# Side-chain substitutions in a minibinder against Salinisphaera TsaE

The target is TsaE, the ATPase subunit (type 1) of the tRNA (adenosine(37)-N6)-threonylcarbamoyltransferase complex, from an unclassified Salinisphaera.

Target sequence: MVNRELPDDAATRSLASAAAAALPRAPRPLCLSLAGTLGAGKTSFARAFLQALGHPGPVVSPTYTLVEPYEFEQFRVLHLDLYRISDPEELAFLGLRDIDRERDWLLVEWFANGEGWLPPPDVTLRLAYAGQGRHLQAAAAGEAGGVWLDAWQAQMACG

Starting minibinder: MSLERLRRLAEKYARRLRREGLDPPSSDPYEFEFEYRGFVFQMEIYFLRNGRAHWAARFARRRR

Backbone model:
């Protein structure tokens, strides 16, 4: 269980950088669910995470993005924002059934709209407003997610 | 449509933009519509500082 106050964007970037640094410690690519209301910081976290992994450009706001792949040397991150999905079968039309479980990390906003067509989440990151800032809570739903969460917490302790 | 087919479509659009000299690094995407099985989607293309094209696909609406 990770539980953190995020008073500003710098705190979000620091937390996301630790998550990115912990990525090699995961025993396999994970499905990460970003939960929270509109504006709660899901996209800001996703942006900071992808940039910390080494994405060499901007991460535009992906509201309504069905799929946006980010390529790295040893893995790929598929950023999905399913806010506008009304029928989960729509995901199958765009080939999201060909996700490579050995290479593809999933970073999914509005996961419930894709339930049944995506792997179940290994970790759920819940973001909420907390005063003028945000609060992040992360919980694992299995062994692989737990390994990564432990590594993430260790990274935060080092820094 | 597969992720590989989407990538190939994005590369086709990117090649067109490059031929026209419209490929400087930018955070402002170029947008292209395409249809698949009765749905209309948008392909967004922008160029990274390393010269690669980055793409995203998003759902627009049902075609009539």
């Amino acid at each position: 269980m990770v539980n953190r106050e995020l008073p500003d964007d710098a705190a979000t970037r620091s937390l996301a950088s630790a998550a990115a640094a912990a990525l090699p410690r995961a025993p396999r690519p994970l499905c990460l669910s970003l939960a929270g209301t509109l504006g709660a910081g899901k996209t800001s976290f996703a942006r900071a995470f992808l940039q910390a992994l080494g994405h060499p450009g901007p991460v535009v706001s992906p509201t309504y993005t069905l799929v946006e792949p980010y390529e790295f040397e040893q893995f790929r991150v598929l950023h999905l924002d399913l806010y506008r999905i009304s029928d989960p079968e729509e995901l199958a039309f765009l080939g999201l059934r060909d996700i490579d479980r050995e290479r593809d990390w999933l970073l999914v906003e509005w996961f419930a709209n894709g339930e049944g067509w995506l792997p179940p989440p290994d970790v759920t990151l819940r973001l909420a407003y907390a005063g003028q800032g945000r609060h992040l809570q992360a919980a694992a739903a299995g062994e692989a997610g737990g390994v990564w969460l432990d590594a993430w917490q260790a990274q935060m302790a080092c820094g | 449509m597969s992720l590989e087919r989407l990538r190939r479509l994005a590369e086709k659009y990117a090649r067109r933009l490059r031929r026209e000299g419209l490929d400087p690094p930018s955070s402002d995407p170029y947008e292209f519509e395409f249809e698949y099985r009765g749905f209309v989607f948008q392909m967004e293309i922008y160029f990274l500082r390393n010269g690669r094209a980055h793409w995203a696909a998003r759902f627009a609406r049902r075609r009539r």

All structures, and all verdicts on whether a change helps, harms or preserves binding, are computed rather than measured.

## 1. Positions 26, 37 and 49

Applied to the starting binder, S to P at position 26, R to K at 37 and R to Y at 49 are together predicted to be strongly detrimental to binding. Among these loop residues, R37 originally rests against target F93, R49 grazes target P56 and S26 has no stable contact. The variant cannot be placed reliably, and the individual effects cannot be separated.

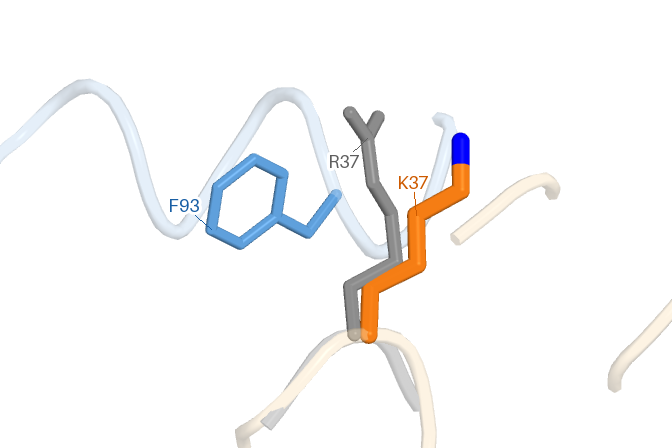
R to K at position 37 near target F93, overlaid on the earlier pose, with the old side chain gray, the new one orange and target residues blue. Throughout, dashed lines are the polar contacts of just the one model drawn; some don't hold up in repeat predictions, and the text doesn't count them.

## 2. Positions 41, 49 and 52

Introducing F to W at position 41, R to K at 49 and R to H at 52 keeps predicted affinity about the same. Binder strand residue 41 exchanges target L66 for F93 while retaining L94, suggesting that this hydrophobic patch accepts either ring. K49 still skims target P56, and H52 loses a marginal contact with target E71. The starting design remains the current lead.

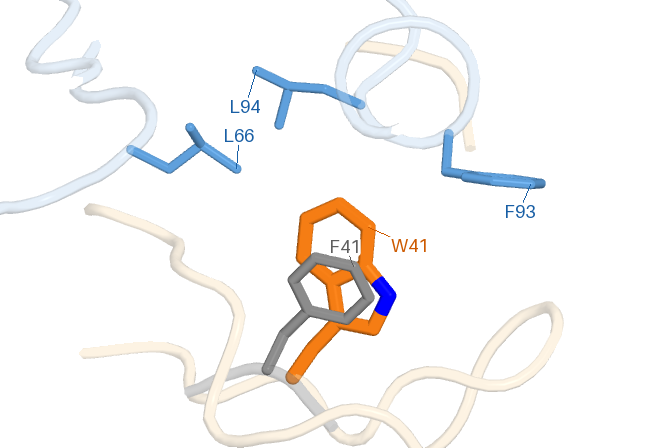
F to W at position 41, with target L66, F93 and L94.

## 3. Positions 4, 39 and 56

With E to R at position 4, F to Y at 39 and A to V at 56, modelled target engagement is reduced. In the current lead, helix residue E4 brushes target D98, while strand residues F39 and A56 meet target E90/F93 and E68, respectively. No dependable complex emerges. Crowding by the branched valine is one possible cause, but it is not isolated.

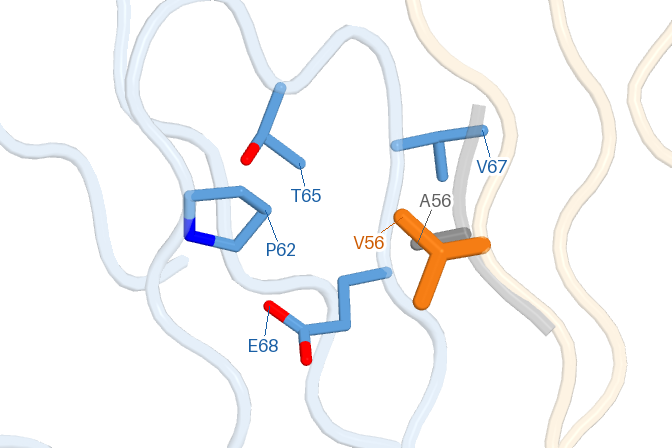
A to V at position 56, with target P62, T65, V67 and E68.

## 4. Position 41

F to K at position 41 is predicted to be highly detrimental to binding. The binder's phenylalanine lies against target L66 and L94, whereas the lysine variant has no reliable placement. A charged amine is probably costly to bury between leucines, consistent with the earlier tolerance of tryptophan.

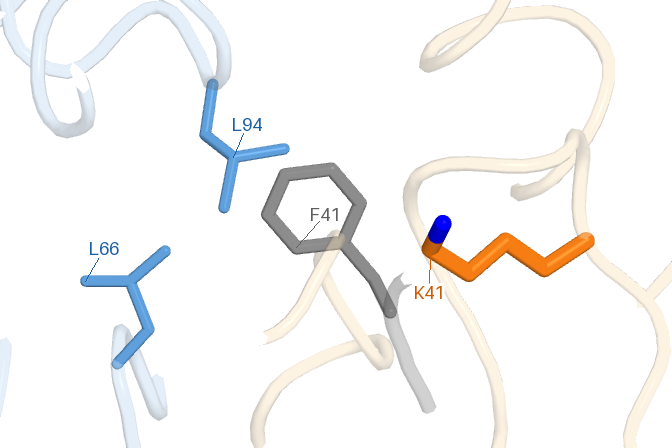
F to K at position 41, overlaid on the earlier pose, with target L66 and L94.

## 5. Position 55

Introducing W to L at position 55 sharply lowers predicted affinity. W55, on the binder's third strand, lies against target P69, and with leucine the binding mode becomes uncertain. Proline rings stack well on aromatic faces, so hydrophobicity alone may not replace the broad indole.

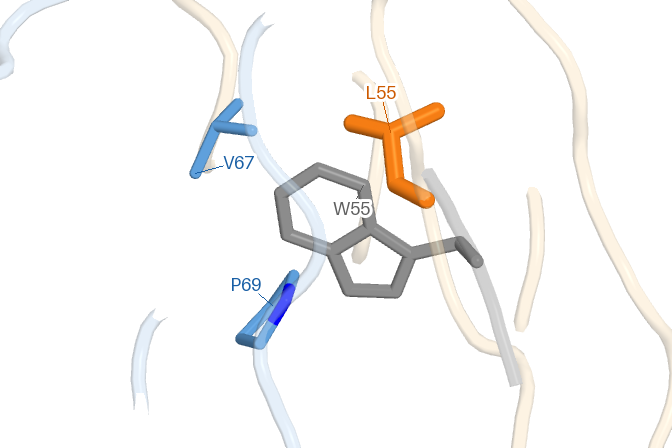
W to L at position 55, overlaid on the earlier pose, with target V67 and P69.

## 6. Position 3

With L to H at position 3, computed engagement falls below that of the current lead. L3, in the binder's first helix, contacts target L78 and D98 and hydrogen-bonds to D98 through its backbone. The variant yields no trustworthy complex, possibly because a polar, flat imidazole fits poorly beside L78.

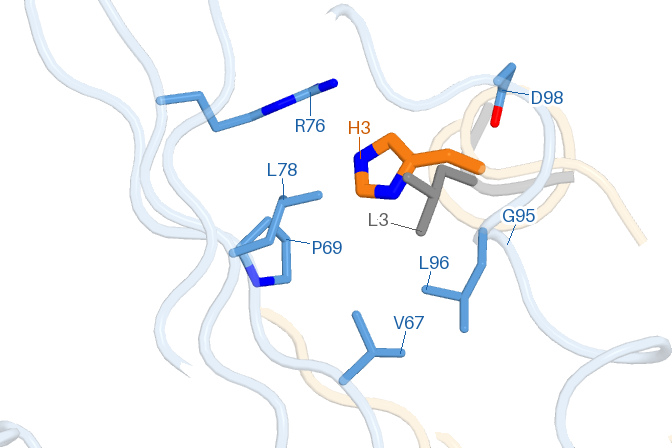
L to H at position 3, with target V67, P69, R76, L78 and D98.

## 7. Positions 3, 6 and 41

L to I at positions 3 and 6, combined with F to Q at 41, is predicted to harm binding severely. The original binder residues all touch target leucines: L3 meets L78, L6 meets L94, and F41 meets L66 and L94. The variant's placement is unresolved. Altered branching in the helix or a polar amide at 41 could each disturb this nonpolar packing.

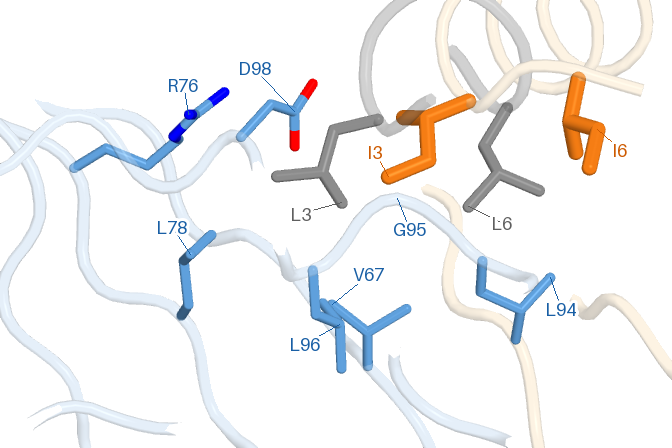
L to I at positions 3 and 6, overlaid on the earlier pose, with target V67, L78, L94 and D98.

## 8. Position 56

Introducing A to H at position 56 greatly lowers predicted affinity. The binder's alanine sits against target E68, next to where binder residue 57 pairs with the target's strand. No reliable complex forms in the model. Together with the valine-containing variant, this suggests little room for a larger side chain.

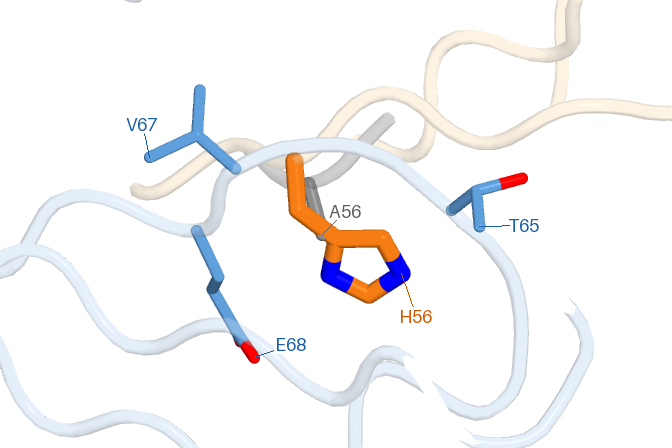
A to H at position 56, with target T65, V67 and E68.

## 9. Positions 27, 39 and 44

With S to D at position 27, F to K at 39 and E to F at 44, modelled engagement improves. Binder loop residue 27 goes from grazing target P58 and V60 to resting on P58. On the second strand, K39 keeps target F93 but gives up E90, and F44 reaches target P62, whereas the glutamate had no stable partner.

Elsewhere, binder L3 gains target G95, F59 gains L66, and F41 trades L66 for F93. The new aromatic–proline contact is a plausible contributor, although no substitution is tested alone. All three carry forward into the new current lead.

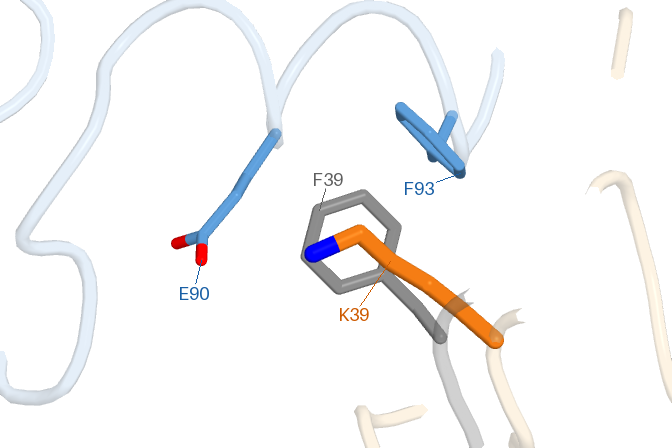
F to K at position 39, with target E90 and F93.

## 10. Position 58

R to K at position 58 is predicted to be detrimental to binding. On the binder's third strand, both residues hydrogen-bond to the backbone of target T63 and lie against Y64 and T65. The unchanged contacts do not explain the loss, and the current lead keeps arginine.

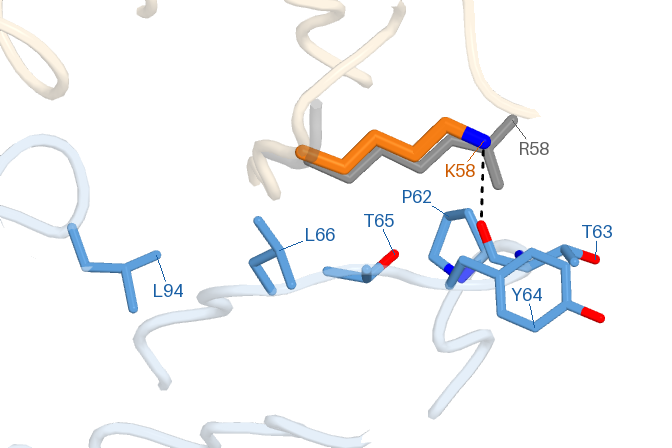
R to K at position 58, with target T63, Y64 and T65.

## 11. Positions 4, 48 and 59

Introducing E to F at position 4, L to D at 48 and F to I at 59 markedly lowers predicted affinity. Binder residue 4 loses its faint contact with target D98. D48 retains target P56 but loses H55, and I59 retains L66 and E90 but loses F93. Binder N50 also leaves P56, and H54 loses its packing and hydrogen bond with target E68. Contacts thus erode at both ends of the binder's hairpin, with no single substitution identifiable as the cause.

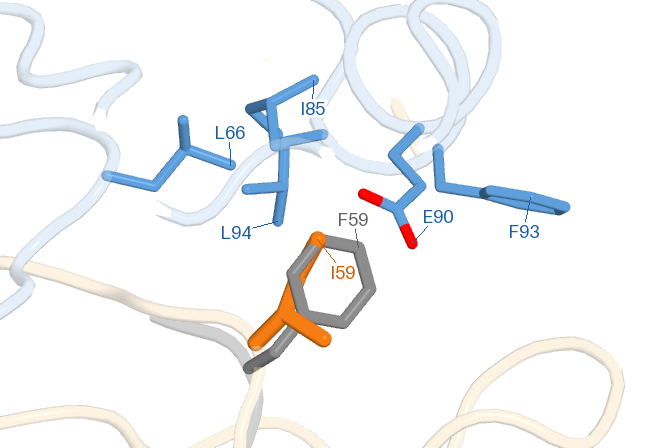
F to I at position 59, with target L66, E90 and F93.

## 12. Position 57

With A to Y at position 57, computed engagement exceeds that of the current lead. The alanine contributes backbone hydrogen bonds to target L66 and V67. Tyrosine preserves these, adds packing against both residues and hydrogen-bonds to the backbone of target F93. It appears to fill unused space, linking the target's strand to its nearby helix.

Binder M1 gains packing on F93 but loses its backbone bond to G95, and L3 loses packing on D98. This variant becomes the current lead.

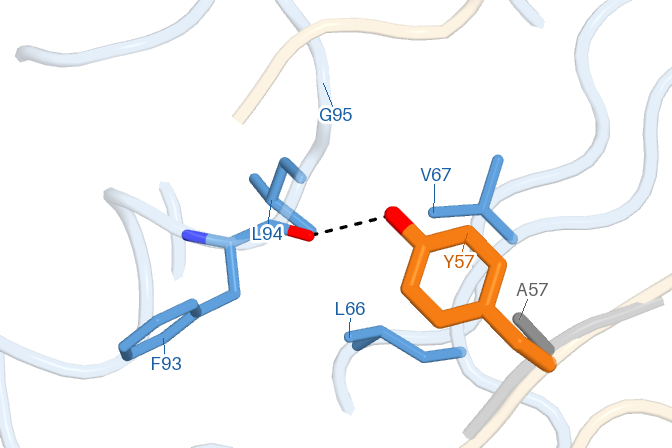
A to Y at position 57, with target L66, V67, F93, L94 and G95.

## 13. Position 49

R to Y at position 49 is predicted to be strongly detrimental to binding. Like the arginine, the tyrosine contacts target P56 and shares a backbone hydrogen bond with it, and it extends further to G57 and P58. Elsewhere, binder R37 gains target F93, F41 gains L94, and M1 trades F93 packing for a backbone bond to G95. However, binder L3 and E4 lose their backbone bonds to target D98. The extra local packing may come at the price of shifting the first helix.

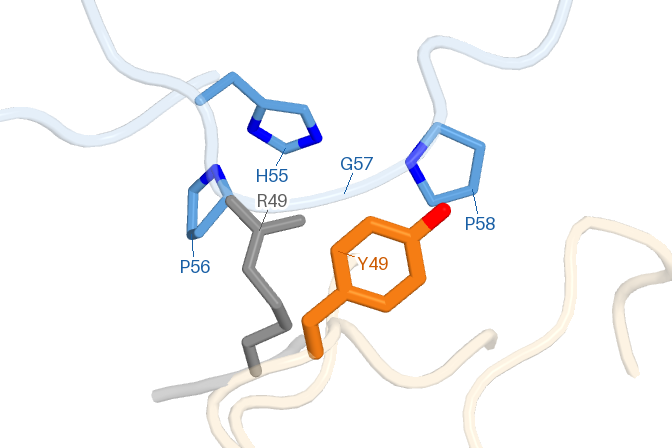
R to Y at position 49, with target H55, P56, G57 and P58.

## 14. Positions 1, 55 and 58

Introducing M to Y at position 1, W to Y at 55 and R to Y at 58 greatly lowers predicted affinity. In the current lead, these residues engage target F93, P69 and T63–T65, respectively. The variant cannot be positioned with confidence. Positions 55 and 58 are each sensitive to substitution on their own, so either could contribute, as could position 1.

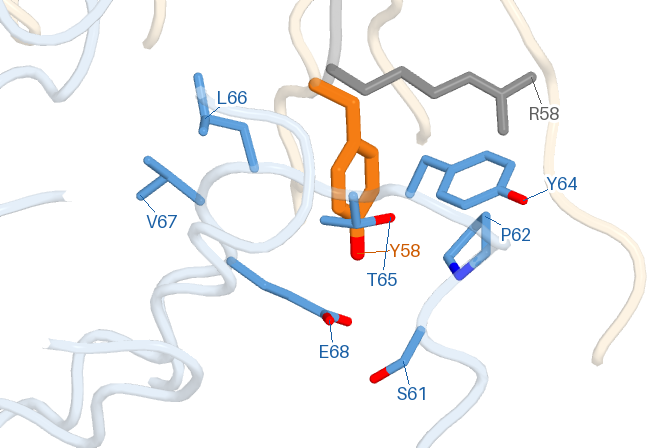
R to Y at position 58, overlaid on the earlier pose, with target P62, Y64, T65 and L66.

## 15. Position 54

With H to K at position 54, modelled engagement drops steeply. H54, on the binder's third strand, nestles against target H55, E68 and Y70 and hydrogen-bonds to E68. Lysine keeps H55 and Y70 and forms a salt bridge with E68 instead. The charge pair apparently does not compensate for losing a compact ring beside two aromatic residues.

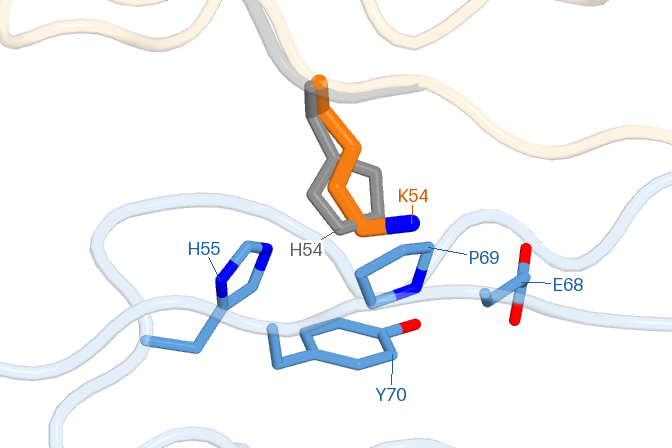
H to K at position 54, with target H55, E68 and Y70.

## 16. Position 3

L to V at position 3 is predicted to impair binding severely. Binder L3 now contacts target L78 and G95 and retains its backbone bond to D98, while the valine variant has no dependable placement. Valine is shorter and less favorable in helices. Taken with the histidine and isoleucine variants, this suggests that leucine's shape matters as well as its hydrophobicity.

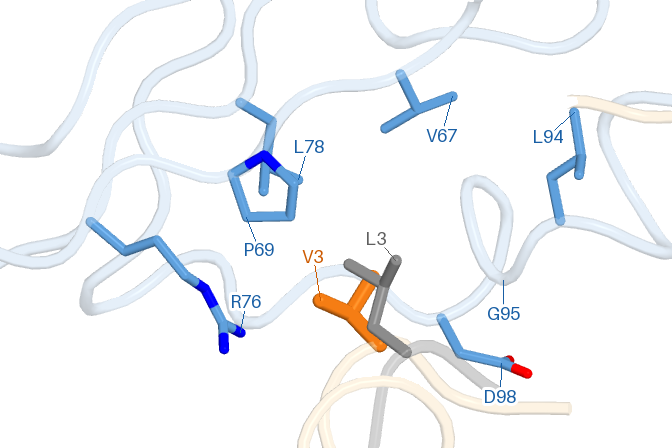
L to V at position 3, with target L78, G95 and D98.

## 17. Position 50

Introducing N to K at position 50 sharply lowers predicted affinity. N50 touches target P56 from the loop joining the binder's second and third strands, and with lysine the complex is unresolved. That contact explains little of the loss. Asparagine often stabilizes tight turns, so the cause may lie in the loop's shape.

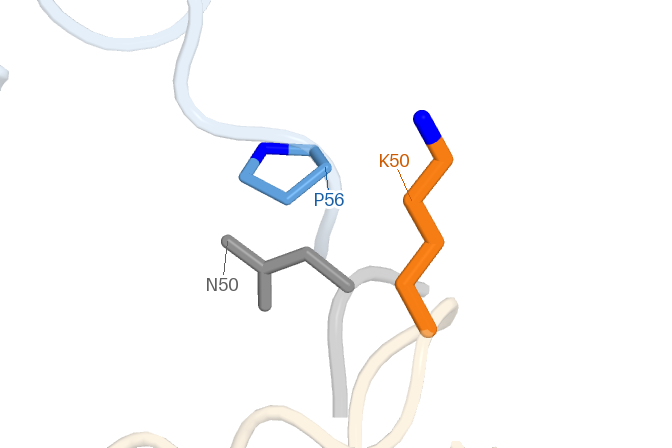
N to K at position 50, with target P56.

## 18. Position 56

With A to G at position 56, computed engagement improves. The alanine presses against target E68, whereas glycine only skims V67 and E68, and binder F44 gains contacts with T65 and E68. Removing the methyl group probably makes room for this neighboring ring, in line with the poorer predictions for valine and histidine. The substitution is retained.

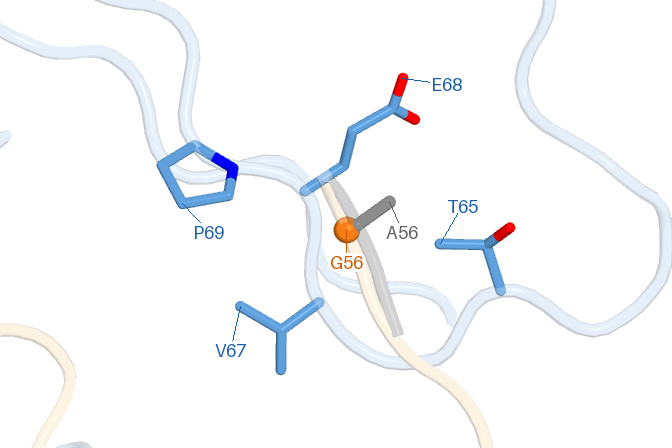
A to G at position 56, with target T65, V67, E68 and P69.

## Final design

The last variant is the best overall. It combines D27, K39, F44, G56 and Y57, has a confidently modelled interface, and is predicted to bind far better than the starting design.

Final sequence: MSLERLRRLAEKYARRLRREGLDPPSDDPYEFEFEYRGKVFQMFIYFLRNGRAHWGYRFARRRR

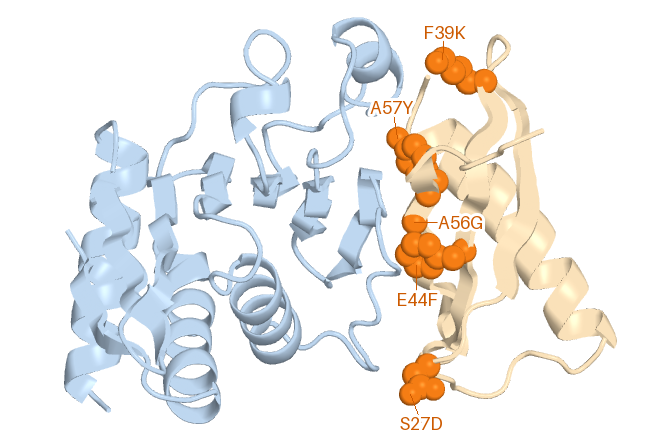
The final complex, with the target pale blue, the binder pale orange and side chains that differ from the start as orange spheres.

## What the predictions favor against TsaE

The predictions favor a binder strand that pairs with target L66 and V67, with tyrosine at binder position 57 also reaching the backbone of target F93 and L94. Position 56 does best without a side chain, apparently leaving space for binder F44 against target P62, T65 and E68. Along the same strand, they favor histidine at 54 beside target H55, E68 and Y70, tryptophan at 55 on target P69, and arginine at 58 along target T63–T65.

On the target's nonpolar surface, the preferred binder residues are leucine at 3 against L78 and an aromatic at 41 near F93. Phenylalanine at 59 also meets F93, though its role is not isolated. Near target P56, the predictions support keeping binder R49 and N50.

They disfavor bulk at 56, tyrosine at 49, smaller or polar replacements at 3, leucine at 55, and lysine at 41, 50, 54 or 58. An added contact or salt bridge does not by itself ensure better predicted binding at this site.